The target is a bacterial protein containing a flavodoxin-like fold domain. Its binding site spans a partly hydrophobic helix, a neighboring strand, an arginine-rich helix and a lysine-rich tail.

Target sequence: MNVLIVTAHPASHGFTHKIANRYKQEKEKQGDTVFLMDLYKKKYLQPFLCYEDIKKDCKPGISHKIIQDKILWADEIVFVFPVWWFGPPAILKNFLDQNFTSGFAYKYNKNGVRRELLEGRTARIFATADGSRFVYFLFSIAASVRWRVGVLGFCGIELKSLDLFAEMYKRKGEYTRERMLNRVAERARAHAPMKKLKKKSQATKTAARKRKSAGPK

The starting design is a 90-residue minibinder: MKVKFSELLPYQLNKEKRKLEAIGMFIFLDEETGEEIKVNANLTFKFEGDDVYLDVDIIYIEVDDEEDEKEIKKLIEEIAEEKVDEFRKL

Modelled complex:
Amino acid sequence: MNVLIVTAHPASHGFTHKIANRYKQEKEKQGDTVFLMDLYKKKYLQPFLCYEDIKKDCKPGISHKIIQDKILWADEIVFVFPVWWFGPPAILKNFLDQNFTSGFAYKYNKNGVRRELLEGRTARIFATADGSRFVYFLFSIAASVRWRVGVLGFCGIELKSLDLFAEMYKRKGEYTRERMLNRVAERARAHAPMKKLKKKSQATKTAARKRKSAGPK
Amino acid sequence: MKVKFSELLPYQLNKEKRKLEAIGMFIFLDEETGEEIKVNANLTFKFEGDDVYLDVDIIYIEVDDEEDEKEIKKLIEEIAEEKVDEFRKL
């Protein structure tokens, strides 16, 4: 399996890189090939889109070829980033704007039907946050809609997991980070099938309702 | 451990793949400590005839103990089970 890990943190060291390296180590133990892409490296830097006519003004450059070739190479794409303003850092958003383009990640046929050009690939997200109770709630909803539906699902990529590692600096520091790294390793090893749910007896529910509603006669 | 709050919010239905995606928001009470434990998860329901399959992807959980997390996941699965009939009609 070919695994692309995309990191988006300006510091060259830290927990984002520890997450990426832990996932890489576990995947390599499984015999997978891993490529680590730090978006802050010079060869991956892309200026913001600026155009009057996208077809004429936005031709792919060397960074687009390097990045898009790795996206096509990957069976799994792993994003590792801090949550800034309830979303990814600007550099990761620009990565999506620049590289998940029409004709590469999706296209519309002449009948107006959308085709998912990255179908068959999976993704995982590890996001770090130093946030409040409301950040955890809002991020979960926003991230699920944005990533699972709006970005990855739109292009045919199945999001397998999204992990939010919160309160990085407030509680039980080193122990909490070790549990988070163990969770990263668990995700790298995970291939759990969906769980079959039990069917509930409608007769049991009906009998309970009848006993409660049966008044004295 | 007991459930203090639960809300499941469906946000995507894929009829072709017979899947429903929902956000689960939960607060559990740890009866030994009295602490509230907040959990957010993505729930994927797949309907195959009369059978239903579930994936629980915990996005955020404030628990340091692996056994407590396993217990919470089982409680989430039980809560999801109670929503199957409602969600099947969507």
């Amino acid at each position: 399996m070919n695994v692309l890990i995309v990191t988006a943190h300006p510091a060259s060291h830290g927990f984002t890189h520890k997450i990426a390296n832990r996932y890489k180590q576990e995947k390599e133990k499984q015999g997978d090939t891993v490529f680590l892409m730090d978006l802050y490296k010079k060869k991956y830097l892309q200026p913001f889109l600026c155009y009057e006519d996208i077809k004429k003004d936005c031709k792919p450059g060397i960074s687009h070829k390097i990045i898009q070739d790795k996206i096509l190479w990957a069976d799994e794409i792993v994003f590792v980033f801090p949550v800034w303003w309830f979303g990814p850092p600007a550099i990761l958003k620009n990565f999506l704007d620049q590289n998940f383009t029409s004709g590469f990640a999706y296209k519309y046929n002449k009948n107006g039907v959308r085709r998912e050009l990255l179908e068959g690939r999976t993704a995982r997200i590890f996001a770090t946050a130093d946030g409040s109770r409301f950040v955890y709630f809002l991020f979960s909803i926003a991230a699920s809609v944005r990533w699972r539906v709006g970005v990855l699902g739109f292009c045919g990529i199945e999001l397998k997991s999204l992990d939010l590692f919160a309160e990085m600096y407030k509680r039980k520091g080193e122990y909490t980070r070790e549990r988070m790294l163990n969770r990263v390793a668990e995700r790298a090893r995970a291939h759990a099938p969906m769980k079959k749910l039990k069917k509930k007896s409608q007769a049991t529910k009906t009998a309970a309702r009848k006993r409660k509603s049966a008044g004295p006669k | 451990m007991k459930v203090k709050f639960s809300e499941l919010l469906p946000y995507q239905l894929n009829k072709e793949k017979r899947k429903l995606e929902a956000i689960g928001m939960f607060i559990f009470l740890d009866e030994e400590t009295g602490e509230e434990i907040k959990v957010n998860a993505n729930l994927t329901f797949k309907f195959e005839g009369d059978d239903v399959y579930l994936d629980v992807d915990i996005i955020y959980i404030e628990v340091d103990d692996e056994e407590d997390e396993k217990e919470i996941k089982k409680l989430i699965e039980e809560i999801a089970e109670e929503k199957v009939d409602e969600f099947r009609k969507l």

The binder's sheet lies against the target helix running from R133 to V149. Its fourth strand makes backbone hydrogen bonds with target L164 and with K195 and L197 in the tail, while glutamates on its helix reach target R179 and R183. All structures here are computed, and each shift in binding reflects how a prediction model rates that variant's interface, with nothing measured.

What happens with Y11Q, on the binder's first strand, where the tyrosine hydrogen-bonds to target R148 and rests against V149? Predicted binding is weaker. The glutamine only grazes target V145, and binder Q12 and E21 lose their contacts with V149 and R148. Although binder Y60 gains contacts elsewhere, the ring's reach and bulk seem to matter at this end of the target helix.

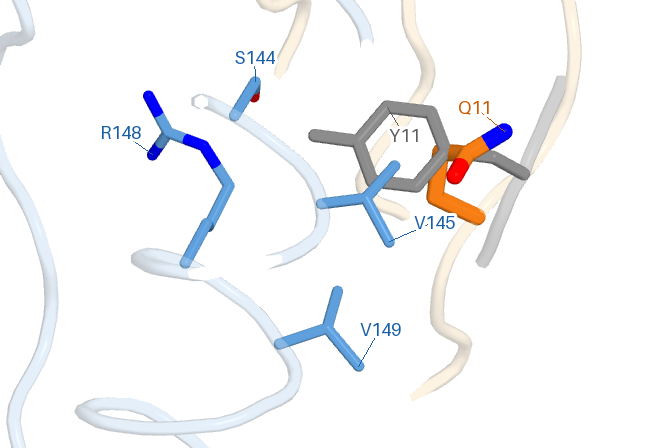
Y11Q, with the old side chain in gray, the new one in orange, and target S144, V145, R148 and V149 in blue. The close-ups each come from a single predicted structure, whose polar contacts are dashed; a bond that most other predictions lack is treated as absent in the text.

How about I61T, on the fourth strand, where the isoleucine has no lasting contact with the target? The change is predicted to be harmless, but brings no clear gain. The threonine does not engage the target either, which probably explains the indifference. The starting design remains the incumbent, the best so far.

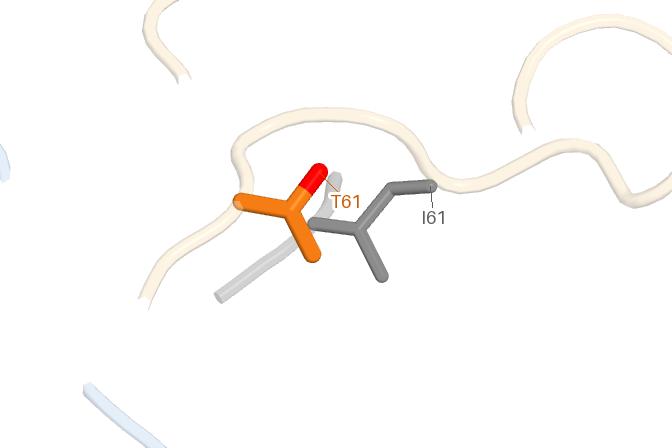
I61T, with no target residue near enough to be drawn.

What does Y11Q/V63W do, replacing both the tyrosine beside target R148 and V149 and a loop valine that brushes target R179? Computed binding goes down. Q11 only skims V145 and V149, and W63 finds no steady partner. Losing the tyrosine could account for this, since Y11Q is unfavorable alone, but the tryptophan's own effect is not isolated.

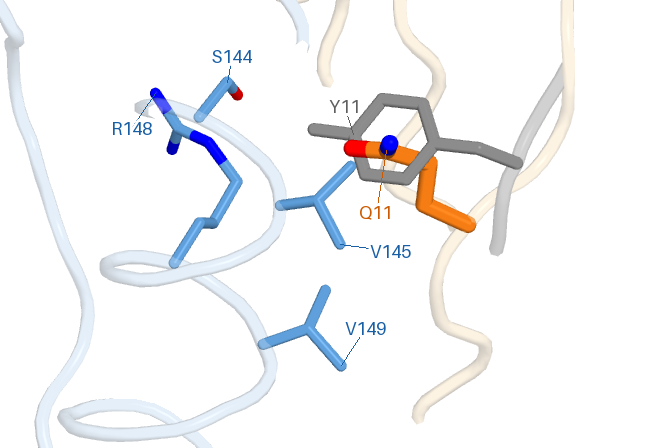
The Y11Q change of this pair, with target S144, V145, R148 and V149.

On the third strand, binder K46 lies against M194 in the target's tail, so what follows from K46Y? The predicted effect is negative. The tyrosine keeps the M194 contact and adds a hydrogen bond to target E158, yet binder Y11 loses its bond to R148, E21 leaves that arginine, and M25 leaves target F137. The local gain may come at the cost of the sheet's fit against the helix.

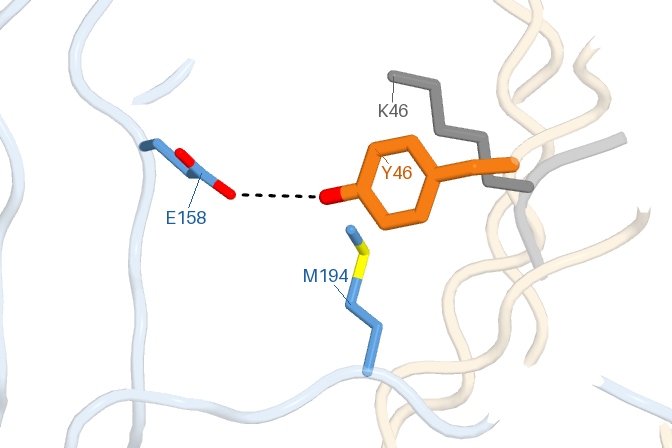
K46Y beside target E158 and M194.

What about I59T, where the fourth-strand isoleucine nestles against target S140 and L162 and pairs its backbone with L164? This is predicted to weaken binding. Threonine preserves the backbone pairing and the L162 contact but loses S140, and binder E21 and M25 again part from target R148 and F137. A larger, nonpolar side chain probably fills this space between helix and strand better.

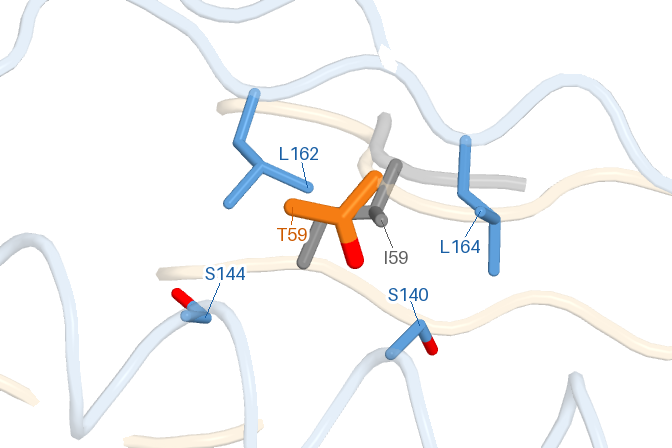
I59T among target S140, S144, L162 and L164.

On the third strand, binder N40 hydrogen-bonds to target S140 and the backbone of Y136, while N42 touches target R148. How does N40H/N42H fare? Predicted binding is weaker than the incumbent's. H40 bonds to S140 and meets F137 and I141, and H42 bonds to R148. Meanwhile binder Y11 loses its bond to R148, and Q12 and E21 lose their packing. The bulkier rings may make their contacts by displacing others.

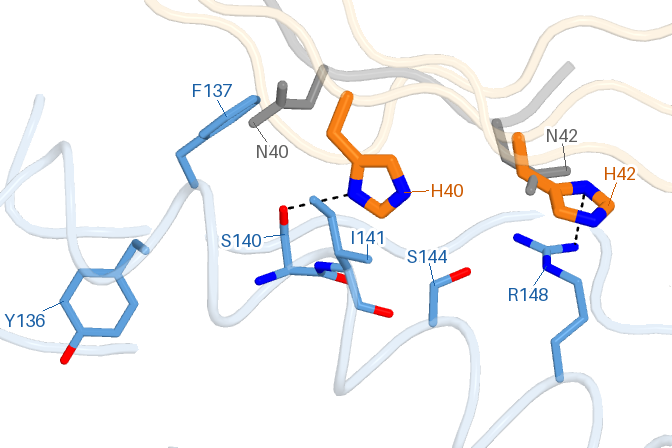
N40H/N42H facing target Y136, F137, S140, I141, S144 and R148.

And N40H alone, replacing just the asparagine bonded to target Y136 and S140? It too is predicted to be harmful. The histidine touches F137 and I141 and bonds to S140, but the Y136 bond is gone, as are the contact of binder E21 with R148 and the salt bridge from binder D51 to target K199. The ring may be too large for this spot.

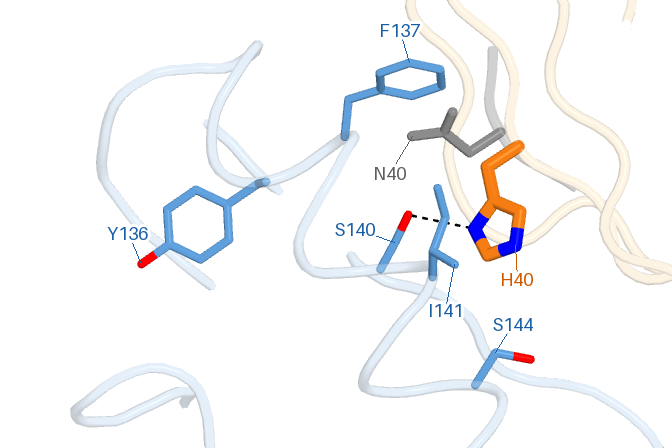
N40H with target Y136, F137, S140, I141 and S144.

What comes of N40S/V63I, which changes that same asparagine along with the loop valine at the fringe of target R179? Computed binding goes up, and this variant becomes the incumbent. S40 keeps a hydrogen bond to target S140 and settles against F137, while I63 still only brushes R179. The contacts suggest that a small polar residue suits position 40, though neither change is tested alone.

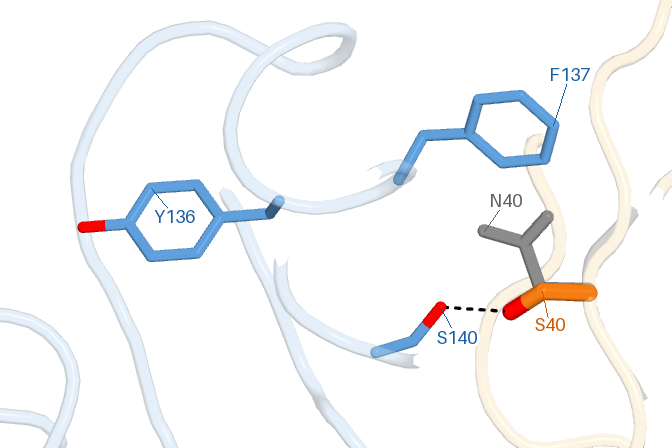
N40S next to target Y136, F137 and S140.

With both changes carried forward, what is the effect of I58W, at a fourth-strand residue whose backbone hydrogen-bonds to target R187? Predicted binding is much weaker. That bond survives, but the binder's flanking residues both let go of target L162: D57 loses its hydrogen bond and I59 its packing. The large indole probably distorts the way this strand meets the target.

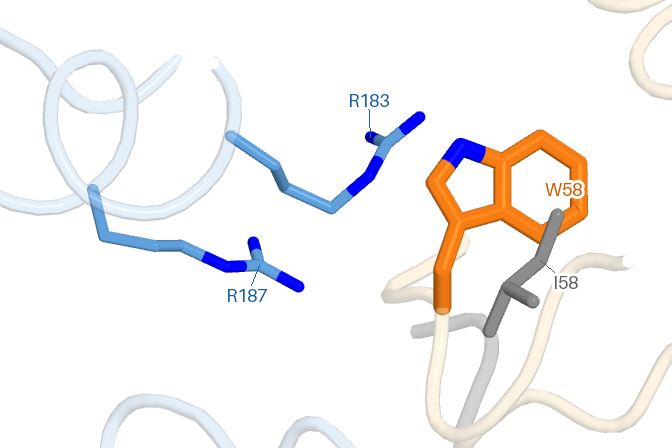
I58W near target R183 and R187.

Earlier on that strand, binder Y53 lies along target M194, K195 and K196. What does Y53D do beside these lysines? The change is predicted to weaken binding. Aspartate touches only M194 and forms no salt bridge, and binder D51 stops packing against K196. Lysines have long hydrocarbon stems, and a broad ring lying across them appears to be worth more here than an opposite charge.

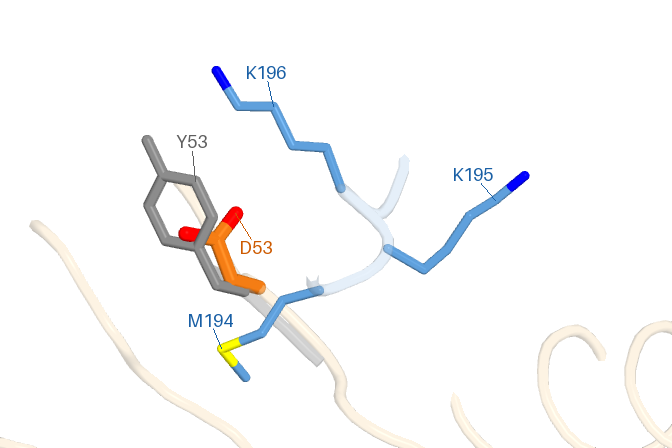
Y53D alongside target M194, K195 and K196.

What happens with S40A, given that the incumbent's serine touches target F137 and hydrogen-bonds to S140? Computed binding goes down. Alanine keeps the F137 contact but cannot make the bond, and no other contacts shift. This is good evidence that the hydroxyl contributes and that smallness alone is not enough.

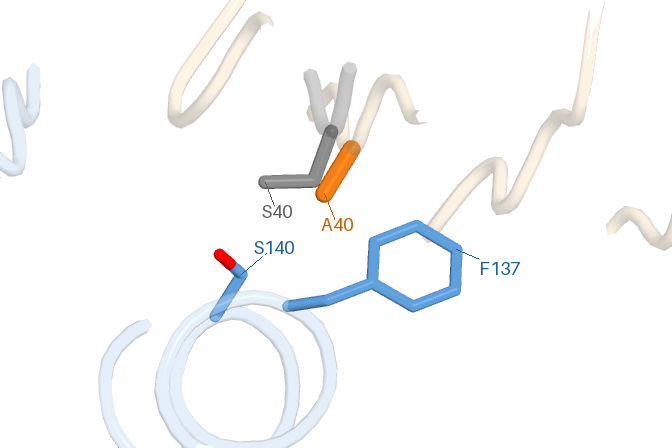
S40A with target F137 and S140.

How does Y53W compare with the tyrosine spanning target M194, K195 and K196? Predicted binding is about the same, so the incumbent keeps Y53. Tryptophan covers the same residues. Taken with the aspartate result, this suggests that the tail needs a broad surface, which either aromatic can supply.

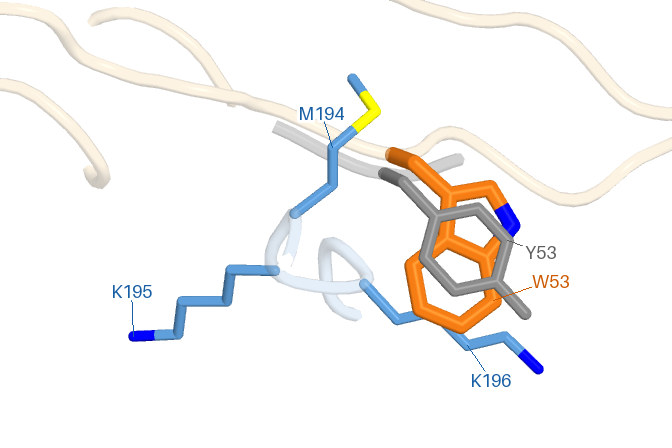
Y53W against target M194, K195 and K196.

On the second strand, binder M25 leans on target F137 and I141, so where does M25I lead? The predicted effect is negative. Isoleucine touches both residues, and binder I23 even gains a contact with target V145, so the contacts do not explain the result. Perhaps flexible methionine fits better than a branched side chain.

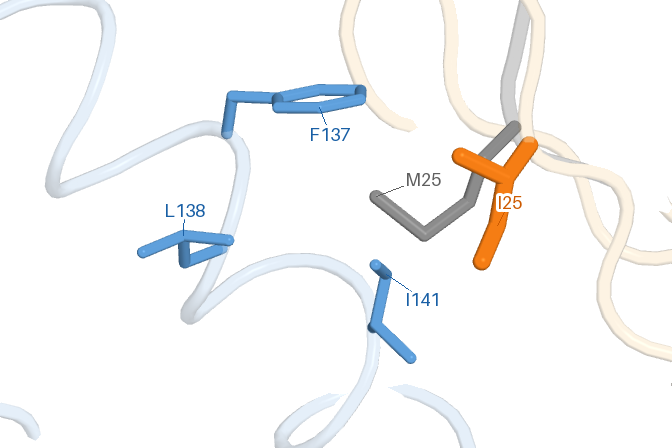
M25I beside target F137, L138 and I141.

Binder D57, on the fourth strand, forms salt bridges with target R148 and R187, touches S161 and hydrogen-bonds to the backbone of L162. What should we expect of D57S? It is predicted to strengthen binding, and it joins the incumbent. Serine makes only a hydrogen bond to R187, and binder N42 loses touch with R148. These losses do not account for the gain, although a partly buried carboxylate may carry a cost that a small neutral group avoids.

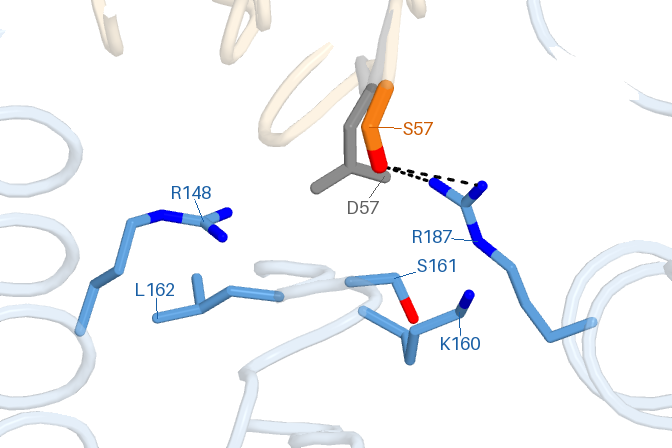
D57S among target R148, K160, S161, L162 and R187.

What about K38L, on the third strand, where the incumbent's lysine rests against target F137? This is predicted to be helpful and is kept. Leucine contacts R133 and F134 as well as F137, and the backbone of binder E36 gains a hydrogen bond to R133. A nonpolar side chain probably suits the phenylalanines, and it also removes a positive charge that sits close to R133 in the starting design.

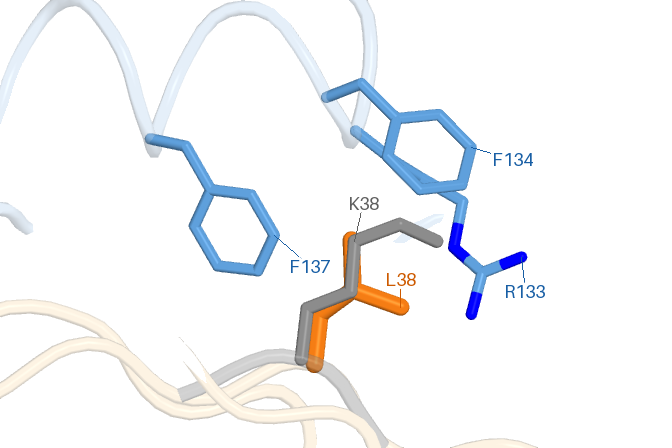
K38L with target R133, F134 and F137.

The best design overall carries K38L/N40S/D57S/V63I. Its predicted binding is much stronger than that of the start, and its interface is modelled with confidence.

Final sequence: MKVKFSELLPYQLNKEKRKLEAIGMFIFLDEETGEEILVSANLTFKFEGDDVYLDVSIIYIEIDDEEDEKEIKKLIEEIAEEKVDEFRKL

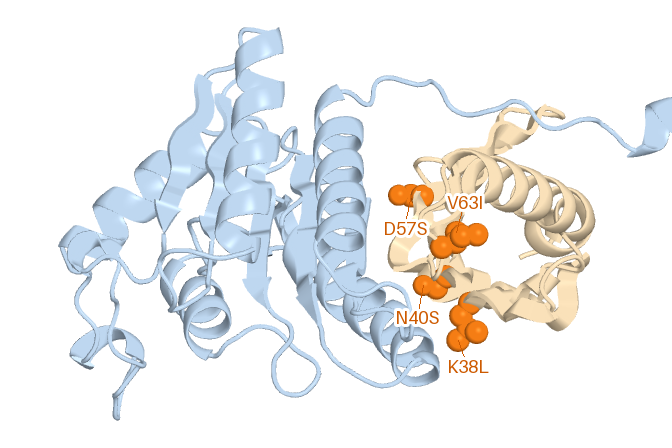
The whole final complex, with the target in pale blue, the binder in pale orange and the side chains that differ from the start as orange spheres.

So what does this target want from a binder? Along its partly hydrophobic helix, the predictions favor tyrosine at binder position 11 against target R148 and V149, methionine at 25 against F137 and I141, and leucine at 38 against R133, F134 and F137. At position 40 they favor a small side chain that can hydrogen-bond to target S140.

On the binder's fourth strand, whose backbone pairs with the target's strand and tail, they favor an aromatic at 53, serine over aspartate at 57, and isoleucine at 58 and 59. They argue against histidine or alanine at 40, tyrosine at 46, isoleucine at 25 and especially tryptophan at 58, and against trading the packing residues at 11, 53 and 59 for smaller polar ones. Although the site is rich in positive charge, the modelled interface appears to reward close fit more than acidic side chains or extra contacts.